Mutating a minibinder against a cyanobacterial chemotaxis protein

The target is a chemotaxis protein from Cyanobacteriota, possibly a single domain of it: MDVTILLVDDSPTDAAILSAAFDDVGWQWPIQIAQTGDEALALLQQLDESANAHPQLILLDLNLPGKTGHEVLGEIKQNAVWQTIPTIVLSSSATRTDIDKSYQLHANAYITKPTHFSEYQVIAQKIHDFWLQTAQLPTNV

The starting binder is: DDDDDDDDDDSDDDERKELLLLEPKLMDFLEFMRRRRRRRRERRASGGGGSAEEEEEERRQERRYERIYNIIKEEYQRQKRKVLQQ

Predicted starting complex, target first:
């Protein structure tokens, strides 16, 4: 399984817009979409069991059905293997409470979802340039 | 005054809020596709000598974006129907 970005978002429109933004900035990296927190955690568990490479990046929506994004974030960052994967919260919430709680749960960044597609393109370019090009990431062997 | 808990139909307001969020996304993505098509026309008008492989990749990408637009549009229409049926 070849997954560079794990996108956790239950909104088909938000997932489609993000996928288009990454595609438009010239990314040819595999993106896996999980529509629930449990689906995302199950994927990570499957990768552990099959010794496949983990995603280099997780984009995590806070507003998920069932298990919330903060609960998913907590489970990711308390896991000895998964905690090393950069996890960026990408949420429509701009409240100080949600931002502070996400960093207390060890999010690597918090980005507020914009309204316009051009802003998604800028975000995608910045994530690519910093997290996938500039930052030295741990090896997922 | 009135108890908001008496109305189990708070989902009505949530659906209307979702429609408002979807409409800007639909319009914005449509404008993105229009700008992209305009840039292609201008390249061709200025003697665009793109290879057959480059032209095919542009068509493939255009079809991908059309599918994405339809996903957003179908979700918008589904949410709009839910609101109108109430």
């Amino acid at each position: 399984m070849d997954v560079t970005i794990l996108l956790v978002d239950d909104s088909p429109t938000d997932a489609a817009i993000l996928s288009a933004a990454f595609d438009d900035v010239g990314w040819q990296w595999p993106i896996q979409i999980a529509q629930t927190g449990d689906e995302a955690l199950a994927l990570l568990q499957q990768l552990d069991e099959s010794a496949n490479a983990h995603p280099q990046l997780i984009l995590l929506d806070l507003n998920l059905p069932g298990k919330t994004g903060h609960e998913v974030l907590g489970e990711i960052k308390q896991n000895a293997v998964w905690q090393t994967i950069p996890t960026i919260v990408l949420s429509s919430s701009a409240t100080r409470t949600d931002i502070d709680k996400s960093y207390q749960l060890h999010a690597n960044a918090y980005i507020t979802k914009p309204t316009h597609f051009s802003e998604y393109q800028v975000i995608a370019q910045k994530i690519h340039d910093f997290w996938l090009q500039t930052a030295q990431l741990p090896t997922n062997v | 005054d009135d108890d908001d808990d008496d109305d189990d139909d708070d989902s009505d307001d949530d659906e209307r809020k979702e429609l408002l969020l979807l409409e800007p996304k639909l319009m914005d993505f449509l404008e993105f596709m229009r700008r992209r098509r305009r840039r292609r026309r201008e390249r061709r008008a200025s003697g665009g000598g793109g290879s057959a492989e480059e032209e095919e990749e542009e068509r493939r990408q255009e079809r991908r974006y059309e599918r994405i637009y339809n996903i957003i549009k179908e979700e918008y229409q589904r949410q709009k129907r839910k609101v109108l049926q109430q």

Every structure and binding outcome here is a prediction from modeling, not a measurement.

In step 1, the binder mutation Gln61 to Arg is worth a look, because it is predicted to improve binding. The starting design has no reliable placement on the target. With the mutation it settles into one, in which Arg61, on the binder's second helix, forms a salt bridge with the target's Asp23. A long, positive side chain plausibly helps anchor the binder at this acidic spot. The mutant becomes the reference, the design on which further mutations are made and against which they are judged.

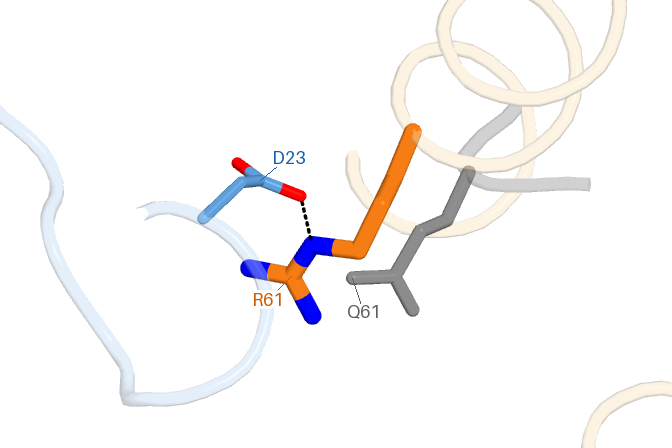
Gln61 to Arg beside the target's Asp23, with the old side chain gray, the new one orange and target residues blue. The close-ups each come from a single predicted structure, whose polar contacts are dashed; a bond that most other predictions lack is treated as absent in the text.

In step 2, should the binder carry Lys25 to Arg and Phe29 to Gln, its predicted affinity falls sharply. Both positions are on the binder's first helix. In the reference, Lys25 forms a salt bridge with the target's Asp14 and lies against Ile17, while Phe29 rests on the target's Ala20 and Phe117. The mutant cannot be placed with confidence. Arginine keeps the charge while glutamine gives up a hydrophobic ring, but the paired result cannot separate their effects. Neither is kept.

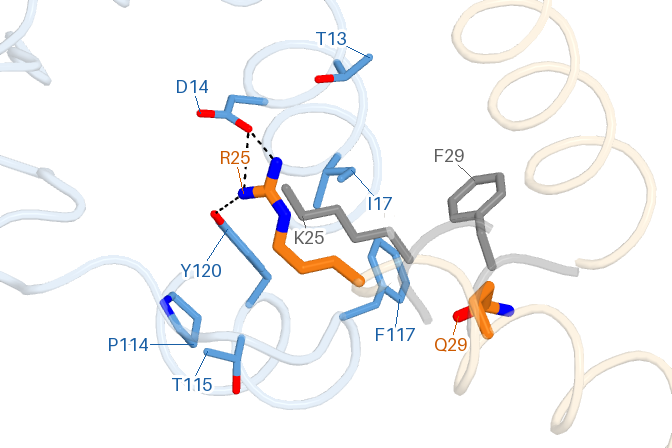
Lys25 to Arg and Phe29 to Gln, with target residues including Asp14, Ile17 and Phe117.

In step 3, with Phe29 to Gly, the binder is expected to bind less tightly. Glycine has no side chain to cover the target's Ala20 and Phe117, and the binding mode becomes uncertain. Lost hydrophobic contact is a likely cause, and glycine also tends to destabilize helices. Phe29 stays.

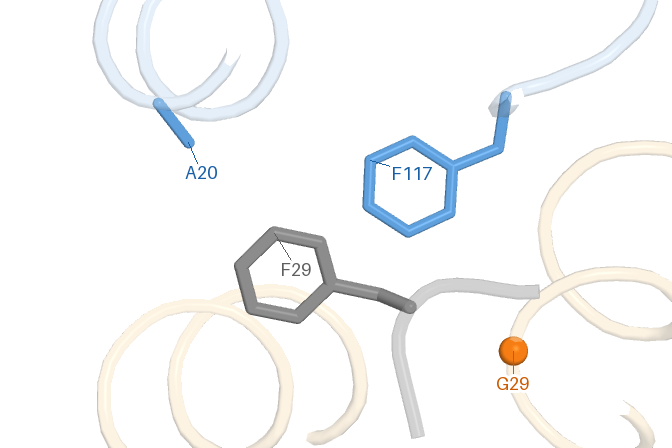
Phe29 to Gly, with the target's Ala20 and Phe117.

In step 4, the binder is altered by Phe29 to Glu, and its modeled grip is greatly loosened. Again no dependable arrangement emerges. Putting a charge against the target's nonpolar Ala20 and Phe117 probably costs more than leaving the space empty, which would explain a steeper fall than with glycine. The reference is unchanged.

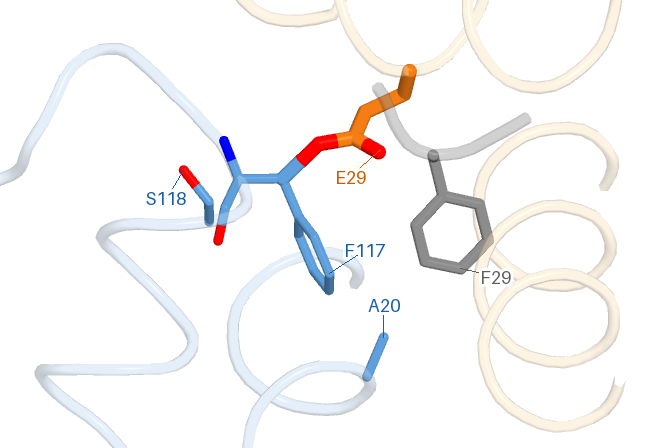
Phe29 to Glu, with the target's Ala20, Phe117 and Ser118.

In step 5, the binder bearing Asp28 to Arg and Arg64 to Met is predicted to engage the target far less tightly than the reference does. Asp28, on the first helix, had hydrogen bonded to His116 in a target loop, and Arg64, on the second, had formed a salt bridge with the target's Asp23. One mutation reverses a charge and the other removes one, so either could explain why the model no longer finds a clear fit. Both are dropped.

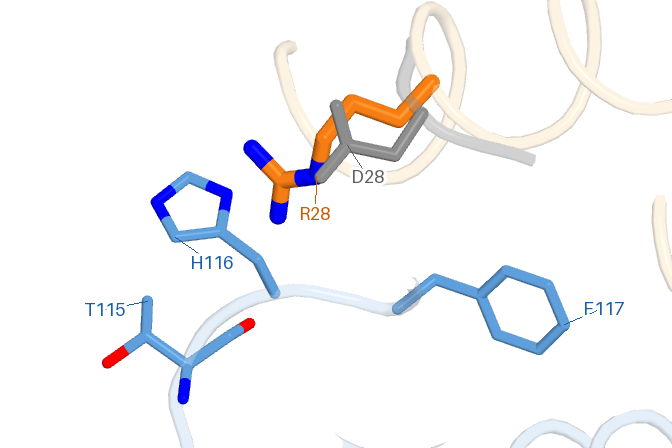
Asp28 to Arg near the target's Thr115, His116 and Phe117, with the variant laid onto the earlier design's pose.

In step 6, Asp28 to Leu merits a look, because it is computed to impair binding severely. Leucine is close to aspartate in size but cannot hydrogen bond to the target's His116, and the binder's position becomes unresolved. This single mutation suggests that the site needs a polar partner. Asp28 is retained.

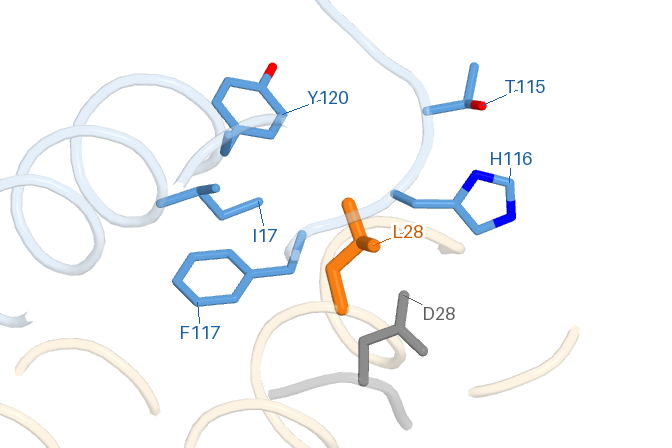
Asp28 to Leu, with target residues including Thr115, His116 and Phe117.

In step 7, should the binder carry Asp28 to Val and Arg61 to Lys, its expected affinity drops steeply. The reference's hydrogen bond to the target's His116 and salt bridge to Asp23 give way to an uncertain placement. Valine, like leucine, cannot make that hydrogen bond, although the shorter reach of Lys61 may also contribute. Neither mutation goes forward.

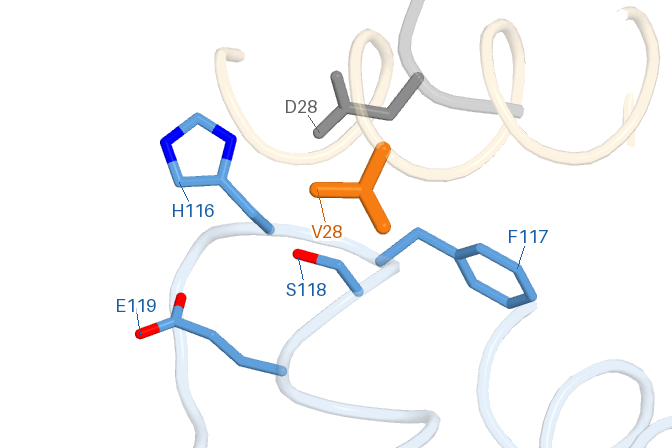
Asp28 to Val near the target's His116 and Phe117, with the variant laid onto the earlier design's pose.

In step 8, with Phe29 to Val and Phe32 to Lys, the binder is expected to bind much less tightly. These rings sit a turn apart on the first helix and both touch the target's Phe117, with Phe32 also reaching Asp24. The mutant has no trustworthy binding mode. Removing both rings probably strips Phe117 of much of its cover, though neither mutation can be blamed alone. The reference stands.

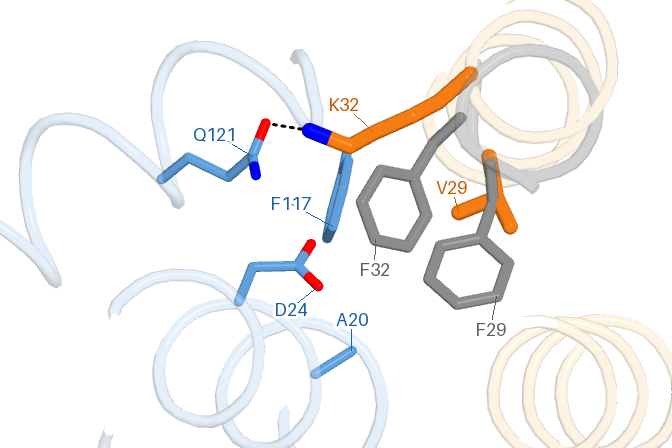
Phe29 to Val and Phe32 to Lys, with the target's Ala20, Asp24, Phe117 and Gln121.

In step 9, the binder is altered by Ile68 to Val, and its predicted grip is greatly tightened. On the second helix, Ile68 lay against the target's Ala16 and Ala20, whereas valine meets Ala16 and Ile17, and the whole binder shifts. Lys25 gains a hydrogen bond to the target's Thr13, Arg61 gains one to the backbone of Asp24, and Phe32 reaches Gln121. In exchange, Lys25 leaves Ile17, Phe29 leaves Ala20 and Phe32 leaves Asp24. Being one carbon smaller may let valine seat the binder better against the target helix. This mutant is the new reference.

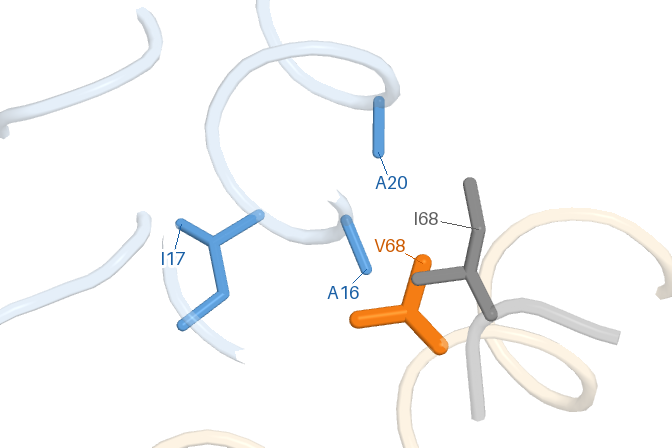
Ile68 to Val, with the target's Ala16, Ile17 and Ala20.

In step 10, the binder bearing Phe29 to Tyr is modeled as engaging the target far less tightly than the reference does. The ring still touches the target's Phe117, but elsewhere Arg61 loses a salt bridge that it makes with the target's Asp24 in the reference. The added hydroxyl may be hard to accommodate, though the contacts do not fully explain so large a loss. Phe29 is kept.

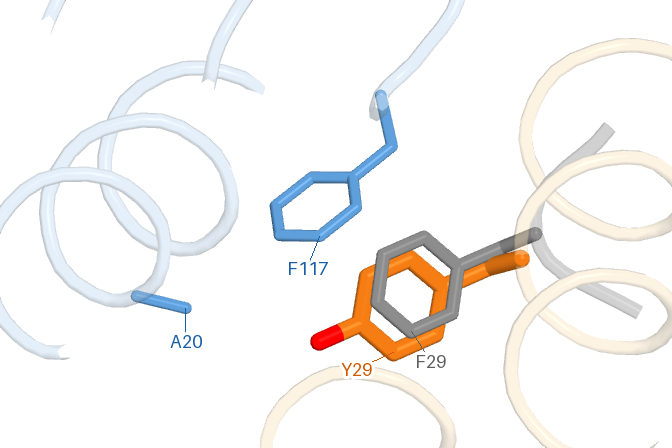
Phe29 to Tyr, with the target's Ala20 and Phe117.

In step 11, Lys25 to Tyr deserves a look, because it is predicted to weaken binding greatly. Lysine had hydrogen bonded to the target's Thr13 and paired with Asp14, and with tyrosine the binder finds no convincing position. A bulky, neutral ring presumably cannot stand in for a flexible positive charge beside that aspartate. Lys25 remains.

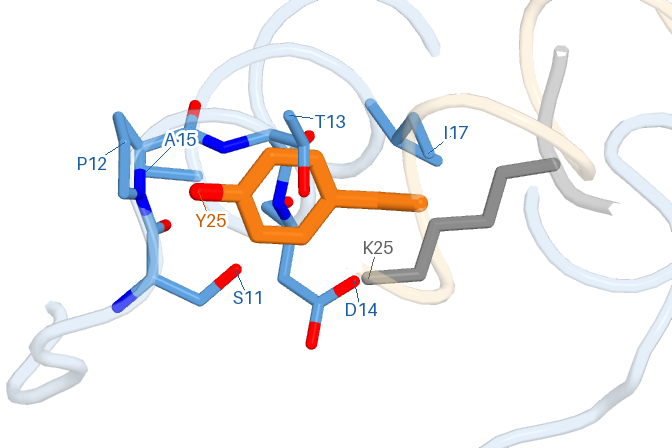
Lys25 to Tyr near the target's Thr13, Asp14 and Ile17, with the variant laid onto the earlier design's pose.

In step 12, should the binder carry Pro24 to Ile and Glu75 to Asp, its computed affinity rises. On the first helix, Pro24 had no consistent target contact, and isoleucine only grazes the target's Thr115. On the second, Glu75 simply lay against the target's Thr13, whereas the shorter aspartate touches Pro12 and hydrogen bonds to both the side chain and backbone of Thr13. Ile71 also reaches Pro12, while the three contacts that Lys25, Phe32 and Arg61 gained in step 9 disappear. Aspartate suits the exposed backbone at the start of a target helix, and replacing proline may steady the binder's own helix, so the credit cannot be divided. Both mutations enter the reference.

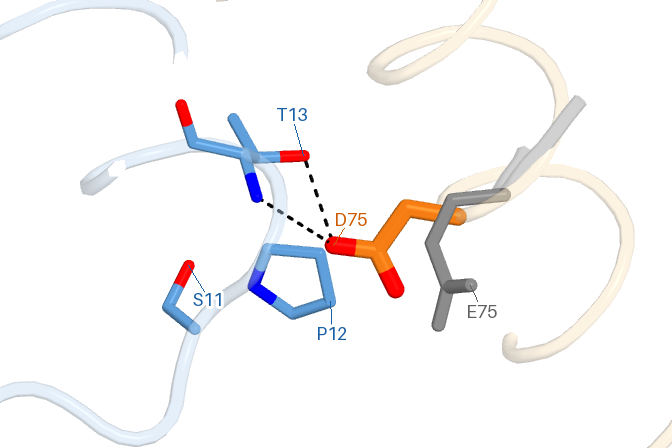
Glu75 to Asp, with the target's Ser11, Pro12 and Thr13.

In step 13, with Ile71 to Ala, the binder is expected to bind less tightly. From the second helix, isoleucine covers the target's Pro12 and Ala16, while alanine only brushes Thr13 and Ala16. It appears too short to fill this nonpolar space, and Ile71 stays.

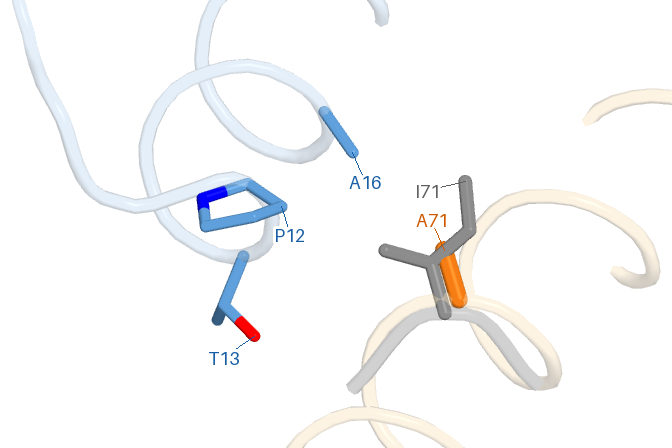
Ile71 to Ala, with the target's Pro12, Thr13 and Ala16.

In step 14, the binder is altered by Phe32 to His and Arg40 to Val, and its modeled grip stays about as it was. Histidine's flat ring keeps the contact with the target's Phe117. Position 40, farther along the first helix, makes no lasting target contact with either side chain. The reference is not replaced.

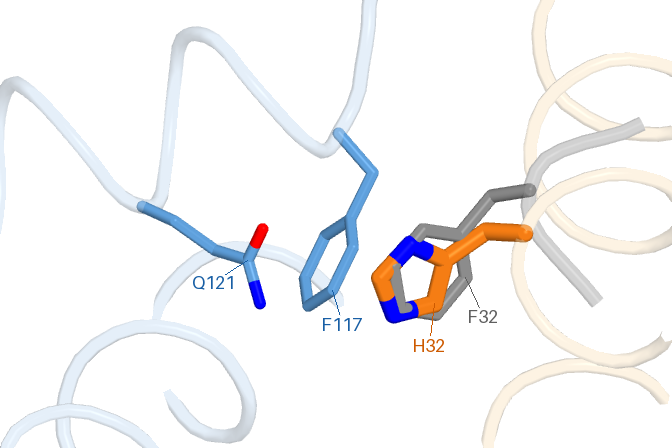
Phe32 to His, with the target's Phe117 and Gln121.

In step 15, the binder bearing Arg61 to Tyr is predicted to engage the target about as tightly as the reference does. Arg61 now only skims the target's Asp24, and tyrosine does the same. The position that helped in step 1 seems to matter less since the interface rearranged. Arg61 is left in place.

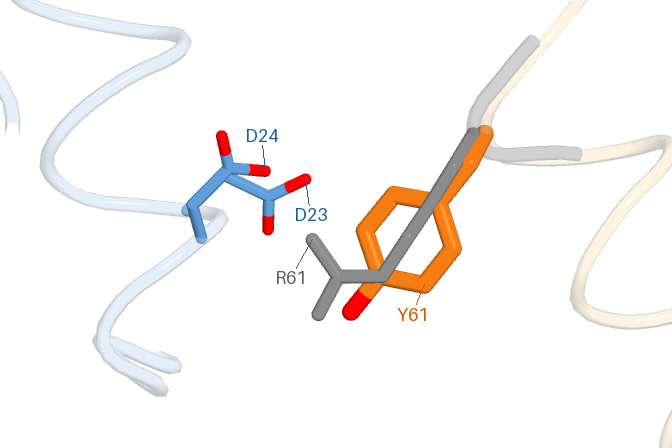
Arg61 to Tyr, with the target's Asp23 and Asp24.

In step 16, Phe32 to His alone is worth a look, because it leaves predicted binding essentially unmoved. Either ring rests against the target's Phe117, suggesting that this position tolerates some polarity in an aromatic side chain. The reference keeps Phe32.

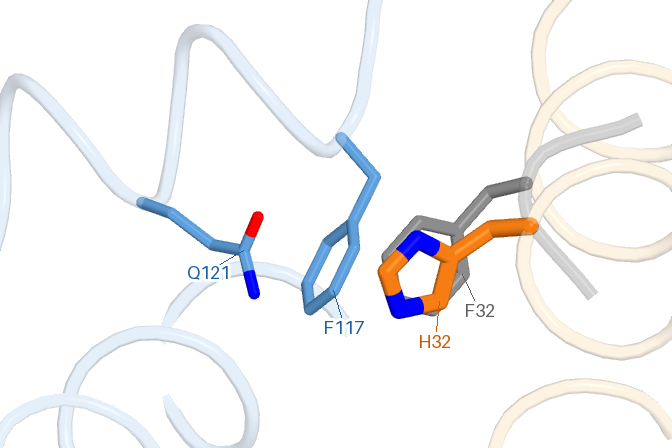
Phe32 to His on its own, with the target's Phe117 and Gln121.

The best design is therefore the reference from step 12, carrying Gln61 to Arg, Ile68 to Val, Pro24 to Ile and Glu75 to Asp. It has a confidently modeled interface and is predicted to bind far better than the start: DDDDDDDDDDSDDDERKELLLLEIKLMDFLEFMRRRRRRRRERRASGGGGSAEEEEEERRRERRYERVYNIIKEDYQRQKRKVLQQ

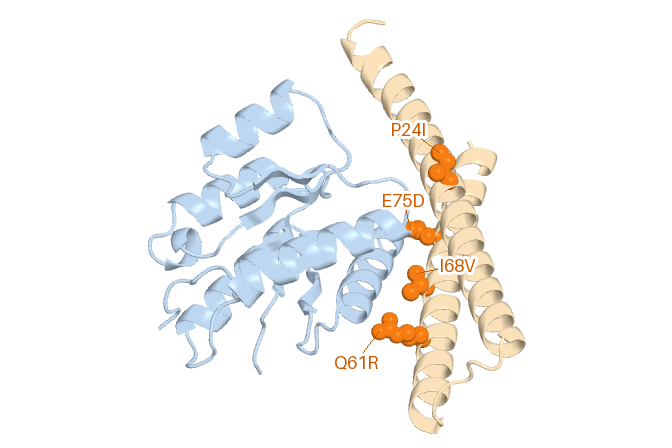
The final complex, with the target pale blue, the binder pale orange and side chains that differ from the start as orange spheres.

Against this target, the predictions favor a nonpolar center with polar contacts around it. On the binder's first helix, they favor phenylalanine at 29 and a ring, phenylalanine or histidine, at 32, both against the target's Phe117. They also favor a positive Lys25 for the target's Asp14, and Asp28 for hydrogen bonds to His116 and the backbone of Phe117. On the second helix, they favor a compact Val68 over the target's Ala16 and the larger Ile71 across Pro12 and Ala16.

The final model also has Asp75 hydrogen bonding to the target's Thr13, Arg64 pairing with Asp23, Tyr65 hydrogen bonding to Asp24 and touching Phe117, Leu22 against Thr13, and Ile72 against Thr13 and Ile17, although none of these positions is tested alone. Binder positions 40 and 61 appear tolerant in this design. The predictions argue against glycine, glutamate or even tyrosine at 29, a nonpolar residue at 28, tyrosine at 25, and shrinking 71 to alanine.